Biochemist: The target is an ImmA/IrrE family metallo-endopeptidase from Salicibicibacter halophilus, and the binder is a 67-residue minibinder.

Target sequence: MLTYTHLEDYITSLYGVMSIYRPEQLDMKSIANYLGVFIEPSETVSFNTGNIIIVPKNHPHIWELFSHELSHVLLNKGNQKRMDERFLYYQEKKANHFSYHFGIPTFMLENLELPQTLKTASMYVANLFHVTFDFALKRLKQYLSKKFLYTLERSC

Starting binder sequence: SDLRRRIVEALDAAFARADPRSAREIKDAFRRSVGNPRETDALARLLKEAGGHLDDEVRRYLRRLPA

A model of the two together, with the target as the first chain:
């Protein structure tokens, strides 16, 4: 079994409080409602401000966009101070990392029977989670690298 | 709801012609202005230059949002 990071534990607990355990239960509006976050549709902009998340109407990968904007809401909760440019860049990097784990949680990946190649596994995960191939590929590389290192450690 | 929609309209209008750098500046200014009255006037000027608009009612709403 993989050892979970603090982020993975947090996300597992958050989904557990919402009684979400499987990918088909992932629903932007239900999760936003549970977390006290308003969703507003836009033409093209993805953004967050306060407790409002703005995502493009009818976007085919809206779950990915929502995961990214929600990460900003959750990571910046309680922060009211002015931020300089370098801190904002750092926050964006943290939000990207958060969004991969929130959008495609480790505990959900562990319960999947993944196709054998990275490409086919990424296509399968992208379709299942309604995210782009690139998003799924980056997440799976991270997940499989951790799993590969765990396997090597046990075999040595 | 109507106040949130007007925020989205201002963003959509401003982003219709913004380059990537200007778009980042607007987003950053927006984040700084939430719950911060001193920063809201700077945001309003940035949006106006980009083709968006925040009326006084929306500005008051932004000042009260949680950060």
């Amino acid at each position: 079994m993989l050892t979970y990071t603090h982020l993975e534990d947090y996300i597992t607990s958050l989904y557990g409080v919402m009684s979400i355990y499987r990918p088909e239960q992932l629903d932007m509006k239900s999760i936003a409602n549970y977390l006290g976050v308003f969703i507003e549709p836009s033409e093209t902009v993805s953004f967050n401000t306060g407790n409002i998340i703005i995502v493009p109407k009818n976007h085919p990968h809206i779950w990915e966009l929502f995961s990214h904007e929600l990460s900003h809401v959750l990571l910046n909760k309680g922060n009211q101070k002015r931020m300089d440019e370098r801190f904002l860049y750092y926050q964006e990097k943290k939000a990207n990392h958060f969004s991969y784990h929130f959008g495609i949680p480790t505990f959900m990946l562990e319960n999947l029977e993944l196709p054998q190649t990275l490409k086919t596994a990424s296509m399968y995960v992208a379709n299942l989670f309604h995210v782009t191939f690139d998003f799924a590929l980056k997440r799976l590389k991270q997940y499989l690298s951790k799993k590969f290192l765990y396997t090597l450690e046990r075999s040595c | 709801s109507d106040l949130r929609r007007r925020i989205v309209e201002a963003l959509d209008a401003a982003f219709a012609r913004a380059d990537p750098r200007s778009a980042r500046e607007i987003k950053d200014a927006f984040r700084r202005s939430v719950g911060n009255p001193r920063e809201t006037d700077a945001l309003a000027r940035l949006l106006k230059e980009a083709g968006g608009h925040l009326d006084d009612e929306v500005r008051r709403y932004l000042r009260r949002l949680p950060a």

Where do they meet?

Structural biologist: Mainly along the target's strands and loops from Phe38 to Ile54, which face the binder's first two helices and its C-terminal end. Every structure and binding outcome here is a computer prediction, not a measurement.

Biochemist: Call the best binder so far the parent sequence. True or false: the Ser1Asp, Arg63Glu design binds less tightly than it does.

Structural biologist: True, it is predicted to bind less tightly. Ser1 only grazes target Glu40, and Arg63, in helix 4, has no steady partner. Aspartate might repel Glu40, but the design has no reliable placement to check that against.

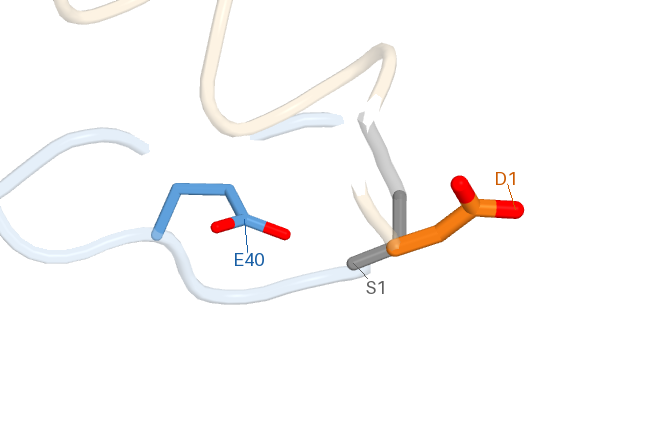
Ser1Asp beside target Glu40, with the old side chain gray, the new one orange and the target blue. These views use one predicted model apiece and draw its polar contacts as dashes; only those that persist from model to model count as bonds in the text.

Biochemist: Do Leu62Trp and Pro66Glu make this a better binder?

Structural biologist: No, a worse one, by prediction. Leu62, in helix 4, brushes target Thr49, and Pro66, in the tail, rests against target Asn51. The new arrangement is uncertain, and either substitution could be responsible.

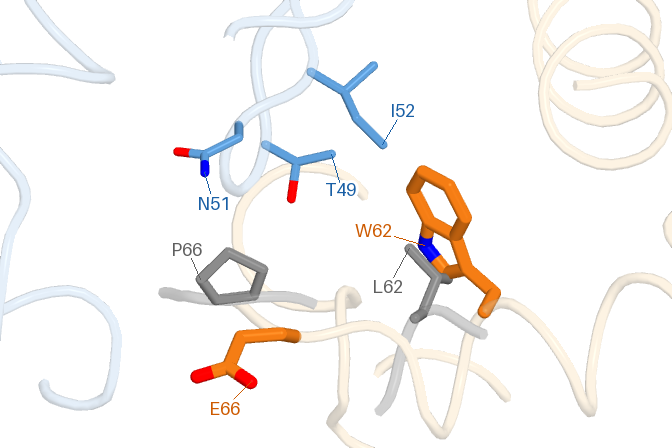
Leu62Trp and Pro66Glu with target Thr49, Asn51 and Ile52.

Biochemist: Is binding impaired by Arg4Tyr with Leu11Phe?

Structural biologist: Yes, predicted binding is severely impaired. In helix 1, Arg4 lies across target Phe38, Glu40 and Ile52, forming a salt bridge with Glu40, while Leu11 meets target Phe47. No dependable complex emerges. Tyrosine cannot supply that charge, though the larger residue at 11 may also matter.

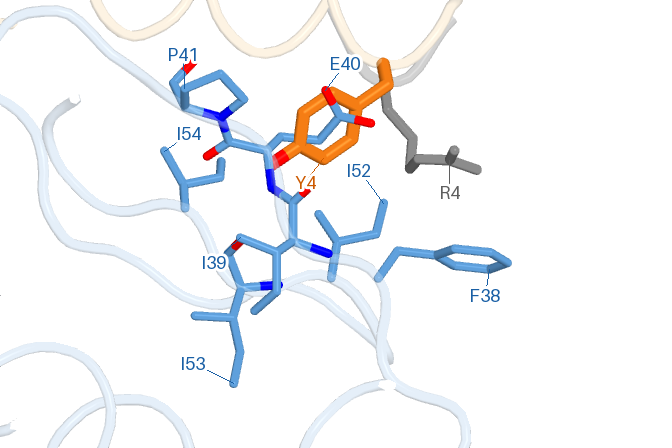
Arg4Tyr laid onto the parent's pose, near target Phe38, Glu40 and Ile52.

Biochemist: True or false: Ser1Leu with Arg4Ala makes a weaker binder.

Structural biologist: True, it becomes far weaker in the model, with no settled position. Alanine has neither the charge to pair with target Glu40 nor the length to cover Phe38 and Ile52. That seems likelier to matter than changing the peripheral Ser1, but the effects aren't separated.

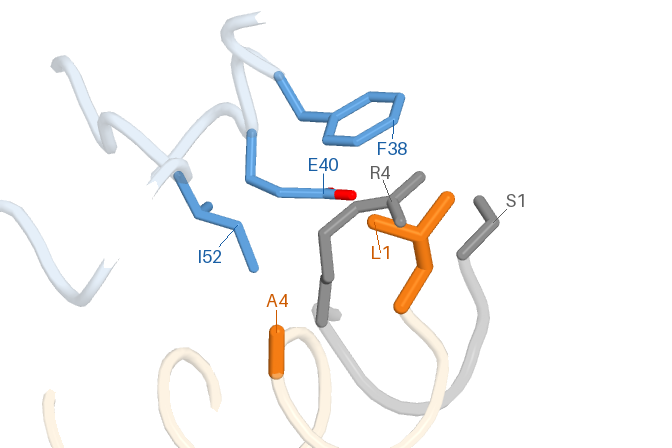
Arg4Ala and Ser1Leu with target Phe38, Glu40 and Ile52.

Biochemist: Should I expect Asp2Glu with Val34Ala to leave binding intact, or change it?

Structural biologist: Expect a large change for the better; this becomes the parent sequence. Position 2, in helix 1, has no steady contact either way. In the loop after helix 2, Ala34 keeps valine's contact with target Thr49 and adds a backbone hydrogen bond to it. Binder Phe30 also gains a backbone bond to Thr49 and touches target Asn48, while target Phe47 gains binder Phe15 and loses Arg31. Perhaps the smaller side chain lets the backbone settle closer, although Asp2Glu may contribute.

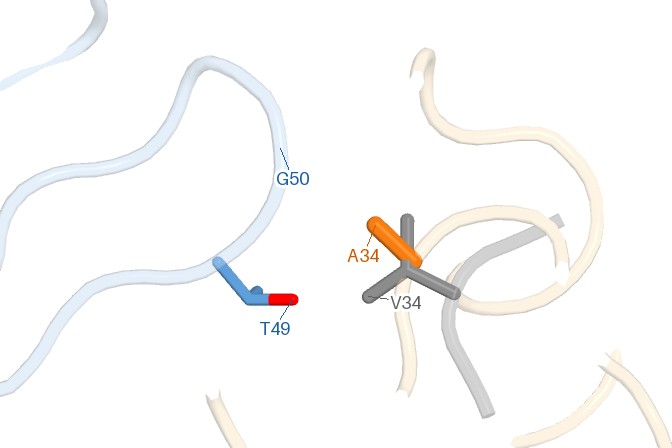
Val34Ala with target Thr49 and Gly50.

Biochemist: Explain whether the Ala34Met, Leu62Arg design gains or loses affinity compared with the parent sequence.

Structural biologist: It loses much of its predicted affinity and cannot be placed reliably. Methionine may crowd the spot where Ala34 bonds to target Thr49, and arginine puts a charge where Leu62, which hardly reaches Thr49, may support the binder's fold.

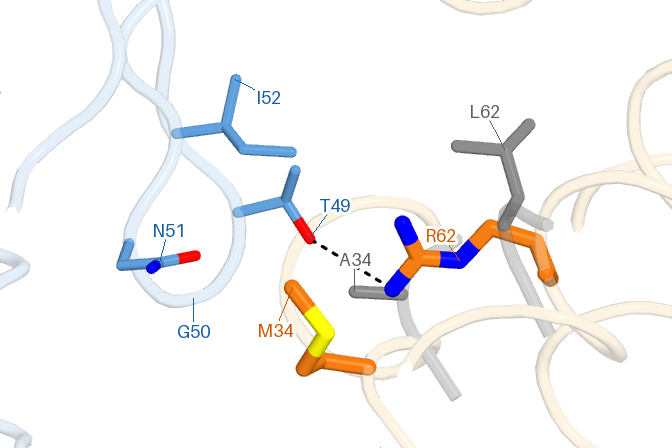
Ala34Met and Leu62Arg with target Thr49 through Ile52.

Biochemist: True or false: the Ser1Asp, Phe30Tyr design binds less tightly than the parent sequence.

Structural biologist: True, far less tightly, as computed. Ser1 now has a backbone hydrogen bond to target Glu40, and Phe30, in helix 2, nestles among target Phe47, Asn48, Thr49 and Ile54. Burying a hydroxyl there could be costly, but the new geometry is unresolved and Ser1Asp also appears in an earlier weakened design.

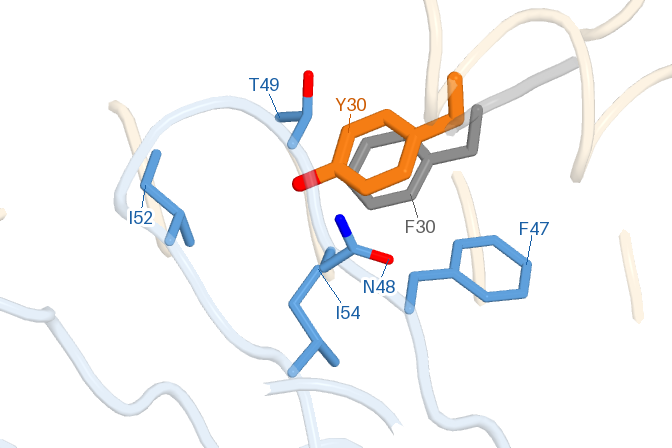
Phe30Tyr with target Phe47, Asn48, Thr49 and Ile54.

Biochemist: Do Phe15Asp and Phe30Trp make a better binder?

Structural biologist: No, the prediction is a much worse one, without a trustworthy structure. Phe15, in helix 1, covers target Val45 and Phe47, a greasy patch unlikely to welcome aspartate. Tryptophan may also be too large for Phe30's niche.

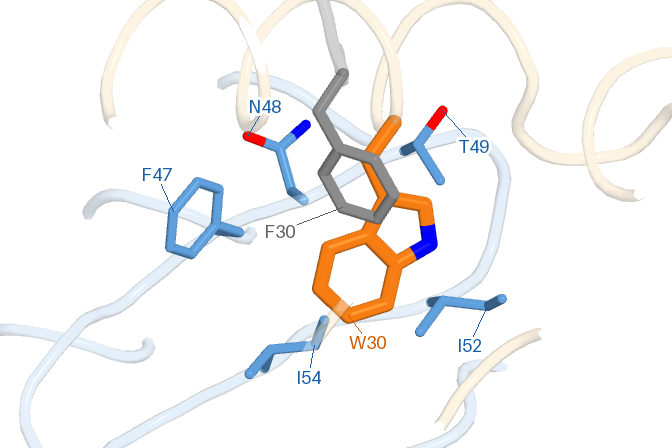
Phe30Trp laid onto the parent's pose, near target Phe47, Thr49 and Ile54.

Biochemist: Is binding impaired by Arg4Tyr alone?

Structural biologist: Yes, modelled binding is greatly impaired, and no clear docking remains. So this substitution is damaging by itself, plausibly because it removes the salt bridge to target Glu40.

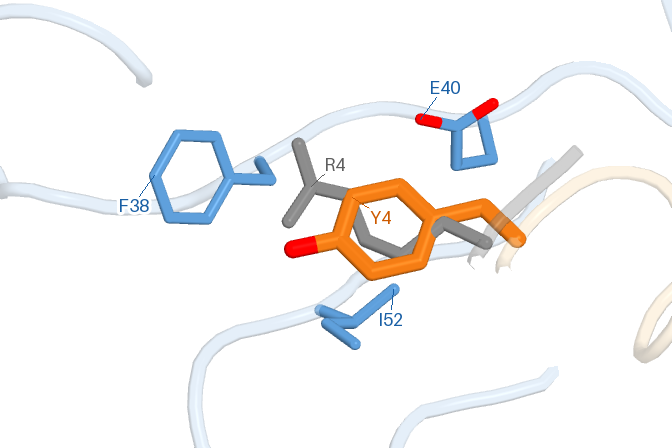
Arg4Tyr with target Phe38, Glu40 and Ile52.

Biochemist: True or false: Pro66Arg makes a weaker binder.

Structural biologist: True, it is predicted to become much weaker. Pro66 leans on target Asn51; where arginine would sit is unclear. Proline restricts the backbone, so it may help hold the tail in shape.

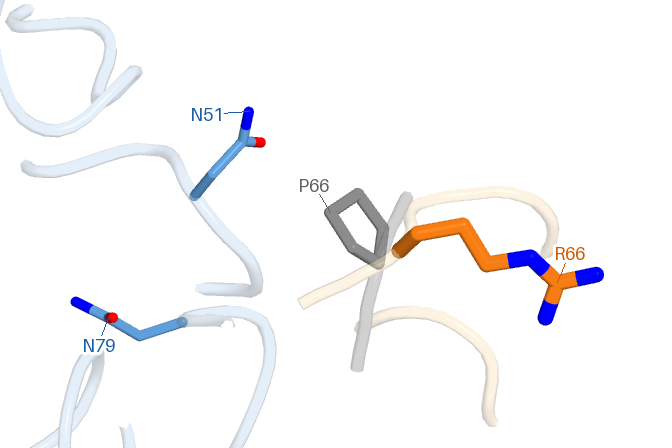
Pro66Arg with target Asn51 and Asn79.

Biochemist: Should I expect Arg4Phe with Phe15Val to leave binding intact, or change it?

Structural biologist: Expect a large change for the worse. Phe4 touches target Glu40, Ile52 and Ile54, but loses Phe38 and the salt bridge. Val15 still meets target Val45 and Phe47. Binder Asp12 shifts from target Ser42 toward Thr44, and binder Tyr61 leaves Ile52. The missing charge is again a suspect, though not the only change.

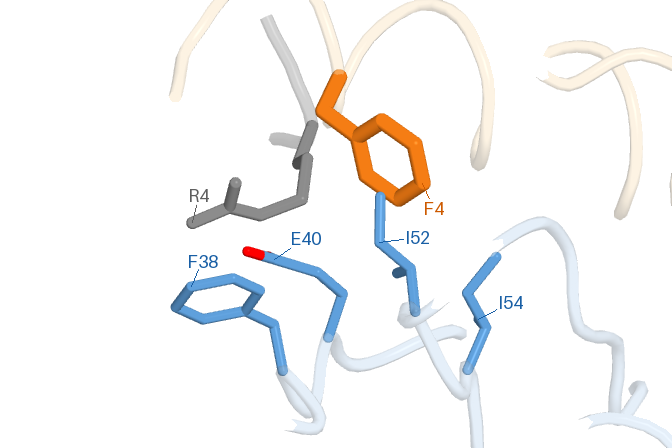
Arg4Phe with target Phe38, Glu40, Ile52 and Ile54.

Biochemist: Explain whether the Arg5Tyr, Asp12Val design gains or loses affinity.

Structural biologist: It loses computed affinity heavily, and its placement is doubtful. In helix 1, Arg5 merely skims target Glu40, whereas Asp12 sits against target Ser42 and Glu43, hydrogen bonding to the latter's backbone despite their like charges. Valine's side chain cannot make that bond, which may explain part of the loss.

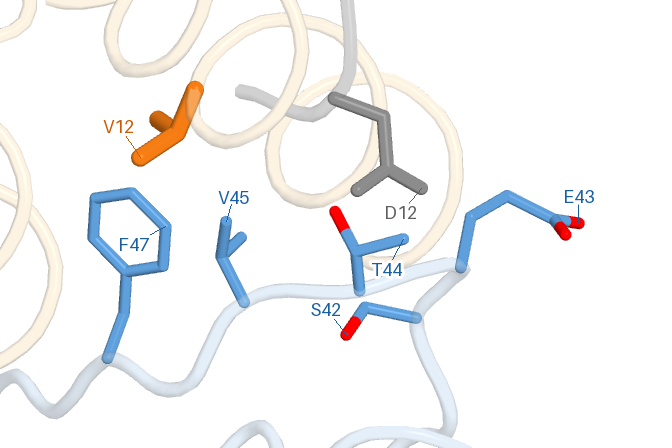
Asp12Val laid onto the parent's pose, near target Ser42, Glu43 and Thr44.

Biochemist: True or false: the Leu62His, Leu65Ile design binds less tightly than the parent sequence.

Structural biologist: True, much less tightly in the prediction. Leu62 is at the fringe of target Thr49, and Leu65, in the tail, lies against target Ile52. Added polarity or altered branching might disturb this corner, but there is no firm structure to say which.

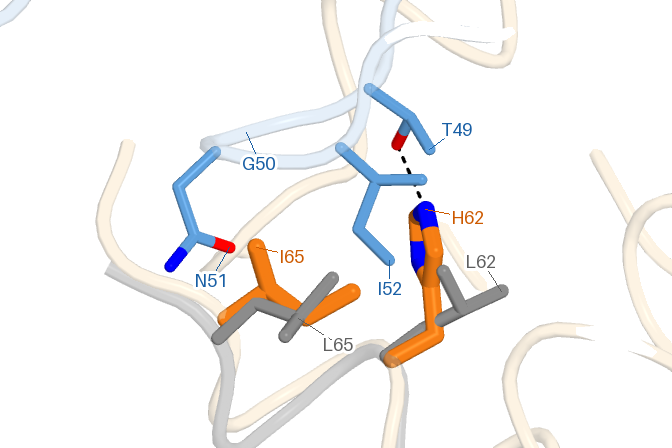
Leu62His and Leu65Ile with target Thr49 through Ile52.

Biochemist: Does Arg31Ile make a better binder?

Structural biologist: No, a far worse one, as modelled. From helix 2, Arg31 hydrogen bonds to target Asn48 and His72. Isoleucine offers only a backbone bond to target Thr49, and binder Lys27 loses its bond to target Ser46. This polar region seems to suit a long, charged side chain.

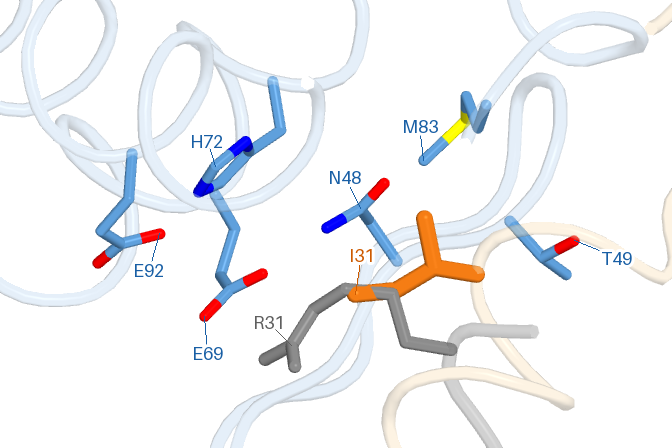
Arg31Ile with target Asn48, Thr49, His72 and Glu92.

Biochemist: Is binding impaired by Lys27Arg?

Structural biologist: Not at all; predicted binding is enhanced, and the substitution joins the parent sequence. In helix 2, arginine keeps lysine's hydrogen bond to the backbone of target Ser46 but loses the contact with Phe47. Binder Arg31 also loses its hydrogen bonds to target Asn48 and His72, so the contacts don't explain the gain.

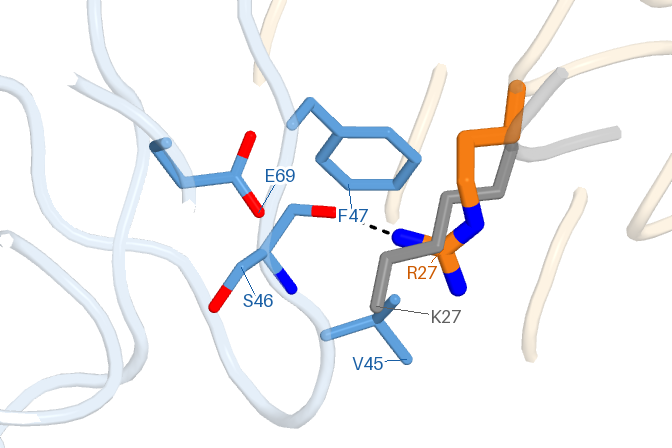
Lys27Arg with target Val45, Ser46, Phe47 and Glu69.

Biochemist: True or false: Phe15Ala with Ala23Leu makes a weaker binder.

Structural biologist: False, it becomes stronger in the model, and both substitutions are carried forward. Ala15 largely gives up phenylalanine's hold on target Val45 and Phe47, while Leu23 reaches Phe47 from helix 2, where alanine has no steady contact. Binder Arg27 also meets Phe47, and Asp12 gains a bond to the backbone of target Thr44, though Arg31 loses contacts with target Asn48 and Thr49. Leucine may take over the ring's role, but neither substitution is tested alone.

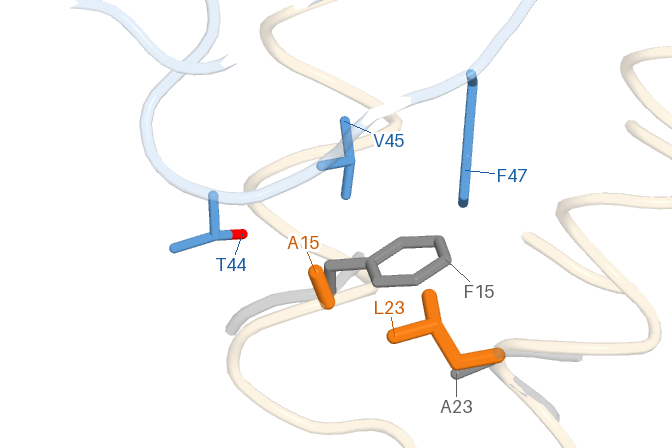
Phe15Ala and Ala23Leu with target Thr44, Val45 and Phe47.

Biochemist: Should I expect Pro66Leu to leave binding intact, or change it?

Structural biologist: Expect it to change, much for the worse. Pro66 now only brushes target Gly50 and Asn51. Leucine finds no lasting partner, and binder Ala34 no longer nestles against target Thr49. Such a large effect from so light a contact again suggests that proline shapes the tail.

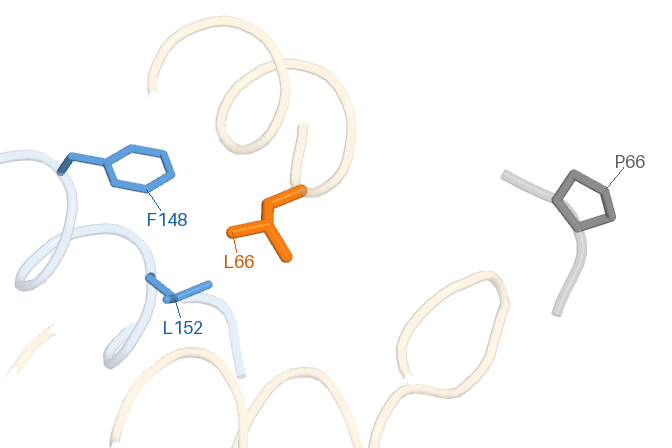
Pro66Leu, with the parent laid onto the new pose, and target Phe148 and Leu152.

Biochemist: Explain whether the Arg4Lys, Leu11Ile design gains or loses affinity.

Structural biologist: It loses a great deal of predicted affinity. Lys4 still lies along target Phe38, Glu40 and Ile52, but forms no salt bridge. Ile11 touches target Val45 as well as Phe47, binder Leu23 slips from Phe47 to Val45, and Asp12 loses its bond to target Thr44. Positive charge alone may not suffice at position 4, although the reshuffling around Ile11 could equally be responsible.

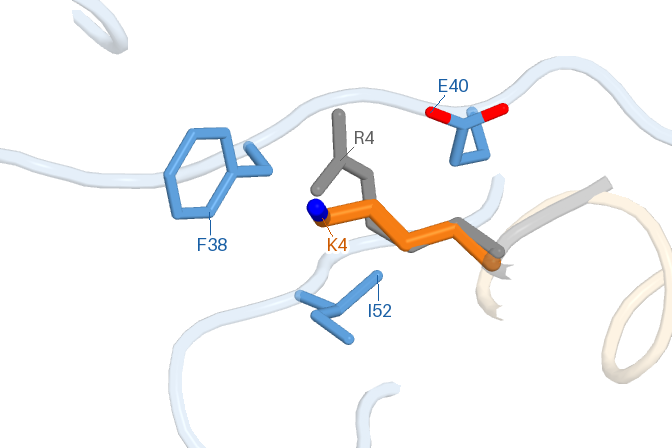
Arg4Lys with target Phe38, Glu40 and Ile52.

Biochemist: True or false: the Arg27Tyr design binds less tightly than the parent sequence.

Structural biologist: True, it is computed to bind less tightly. Tyrosine touches target Phe47 as arginine does, while binder Ile26 replaces Leu23 against that ring. That shift, or the lost positive charge, may account for the decline.

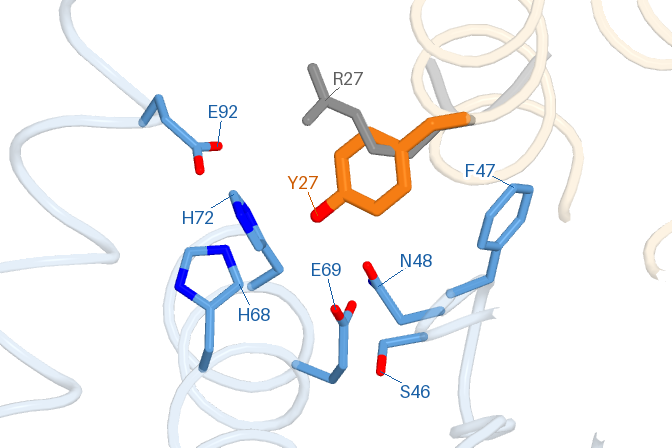
Arg27Tyr with target Ser46, Phe47, Glu69 and His72.

Biochemist: Which design is best overall?

Structural biologist: The one carrying Asp2Glu, Phe15Ala, Ala23Leu, Lys27Arg and Val34Ala. It is predicted to bind far better than the start, with a confidently modelled interface.

Final sequence: SELRRRIVEALDAAAARADPRSLREIRDAFRRSAGNPRETDALARLLKEAGGHLDDEVRRYLRRLPA

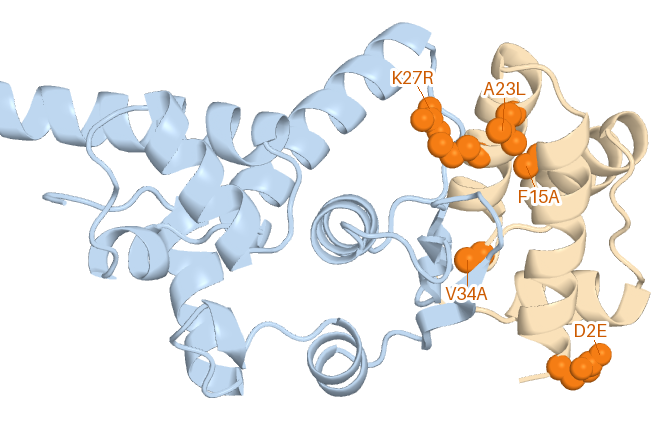
The final complex, with the target pale blue, the binder pale orange and side chains that differ from the start as orange spheres.

Biochemist: So what does this target want from a binder?

Structural biologist: The predictions favor hydrophobic cover for target Phe47, supplied by binder Leu11, Leu23 and Phe30, with arginine preferred to lysine or tyrosine at 27. With Leu23 present, position 15 can be small. On helix 1 they favor Arg4, paired with target Glu40, and Asp12, bonded to the backbone of target Glu43 and Thr44. A small residue at 34 accompanies backbone bonds to target Thr49, and Arg31 ends up against target His72, forming a salt bridge with Glu92. Near the binder's end, Tyr61 and Leu65 cover target Ile52, and proline is favored at 66.

The clearest things to avoid are tyrosine at 4 or 27, isoleucine at 31, and arginine or leucine at 66. Other replacements for Arg4, larger rings at 30, bulk at 34, valine at 12 and changes to Leu11 or Leu62 also look unfavorable, though that evidence comes only from paired substitutions.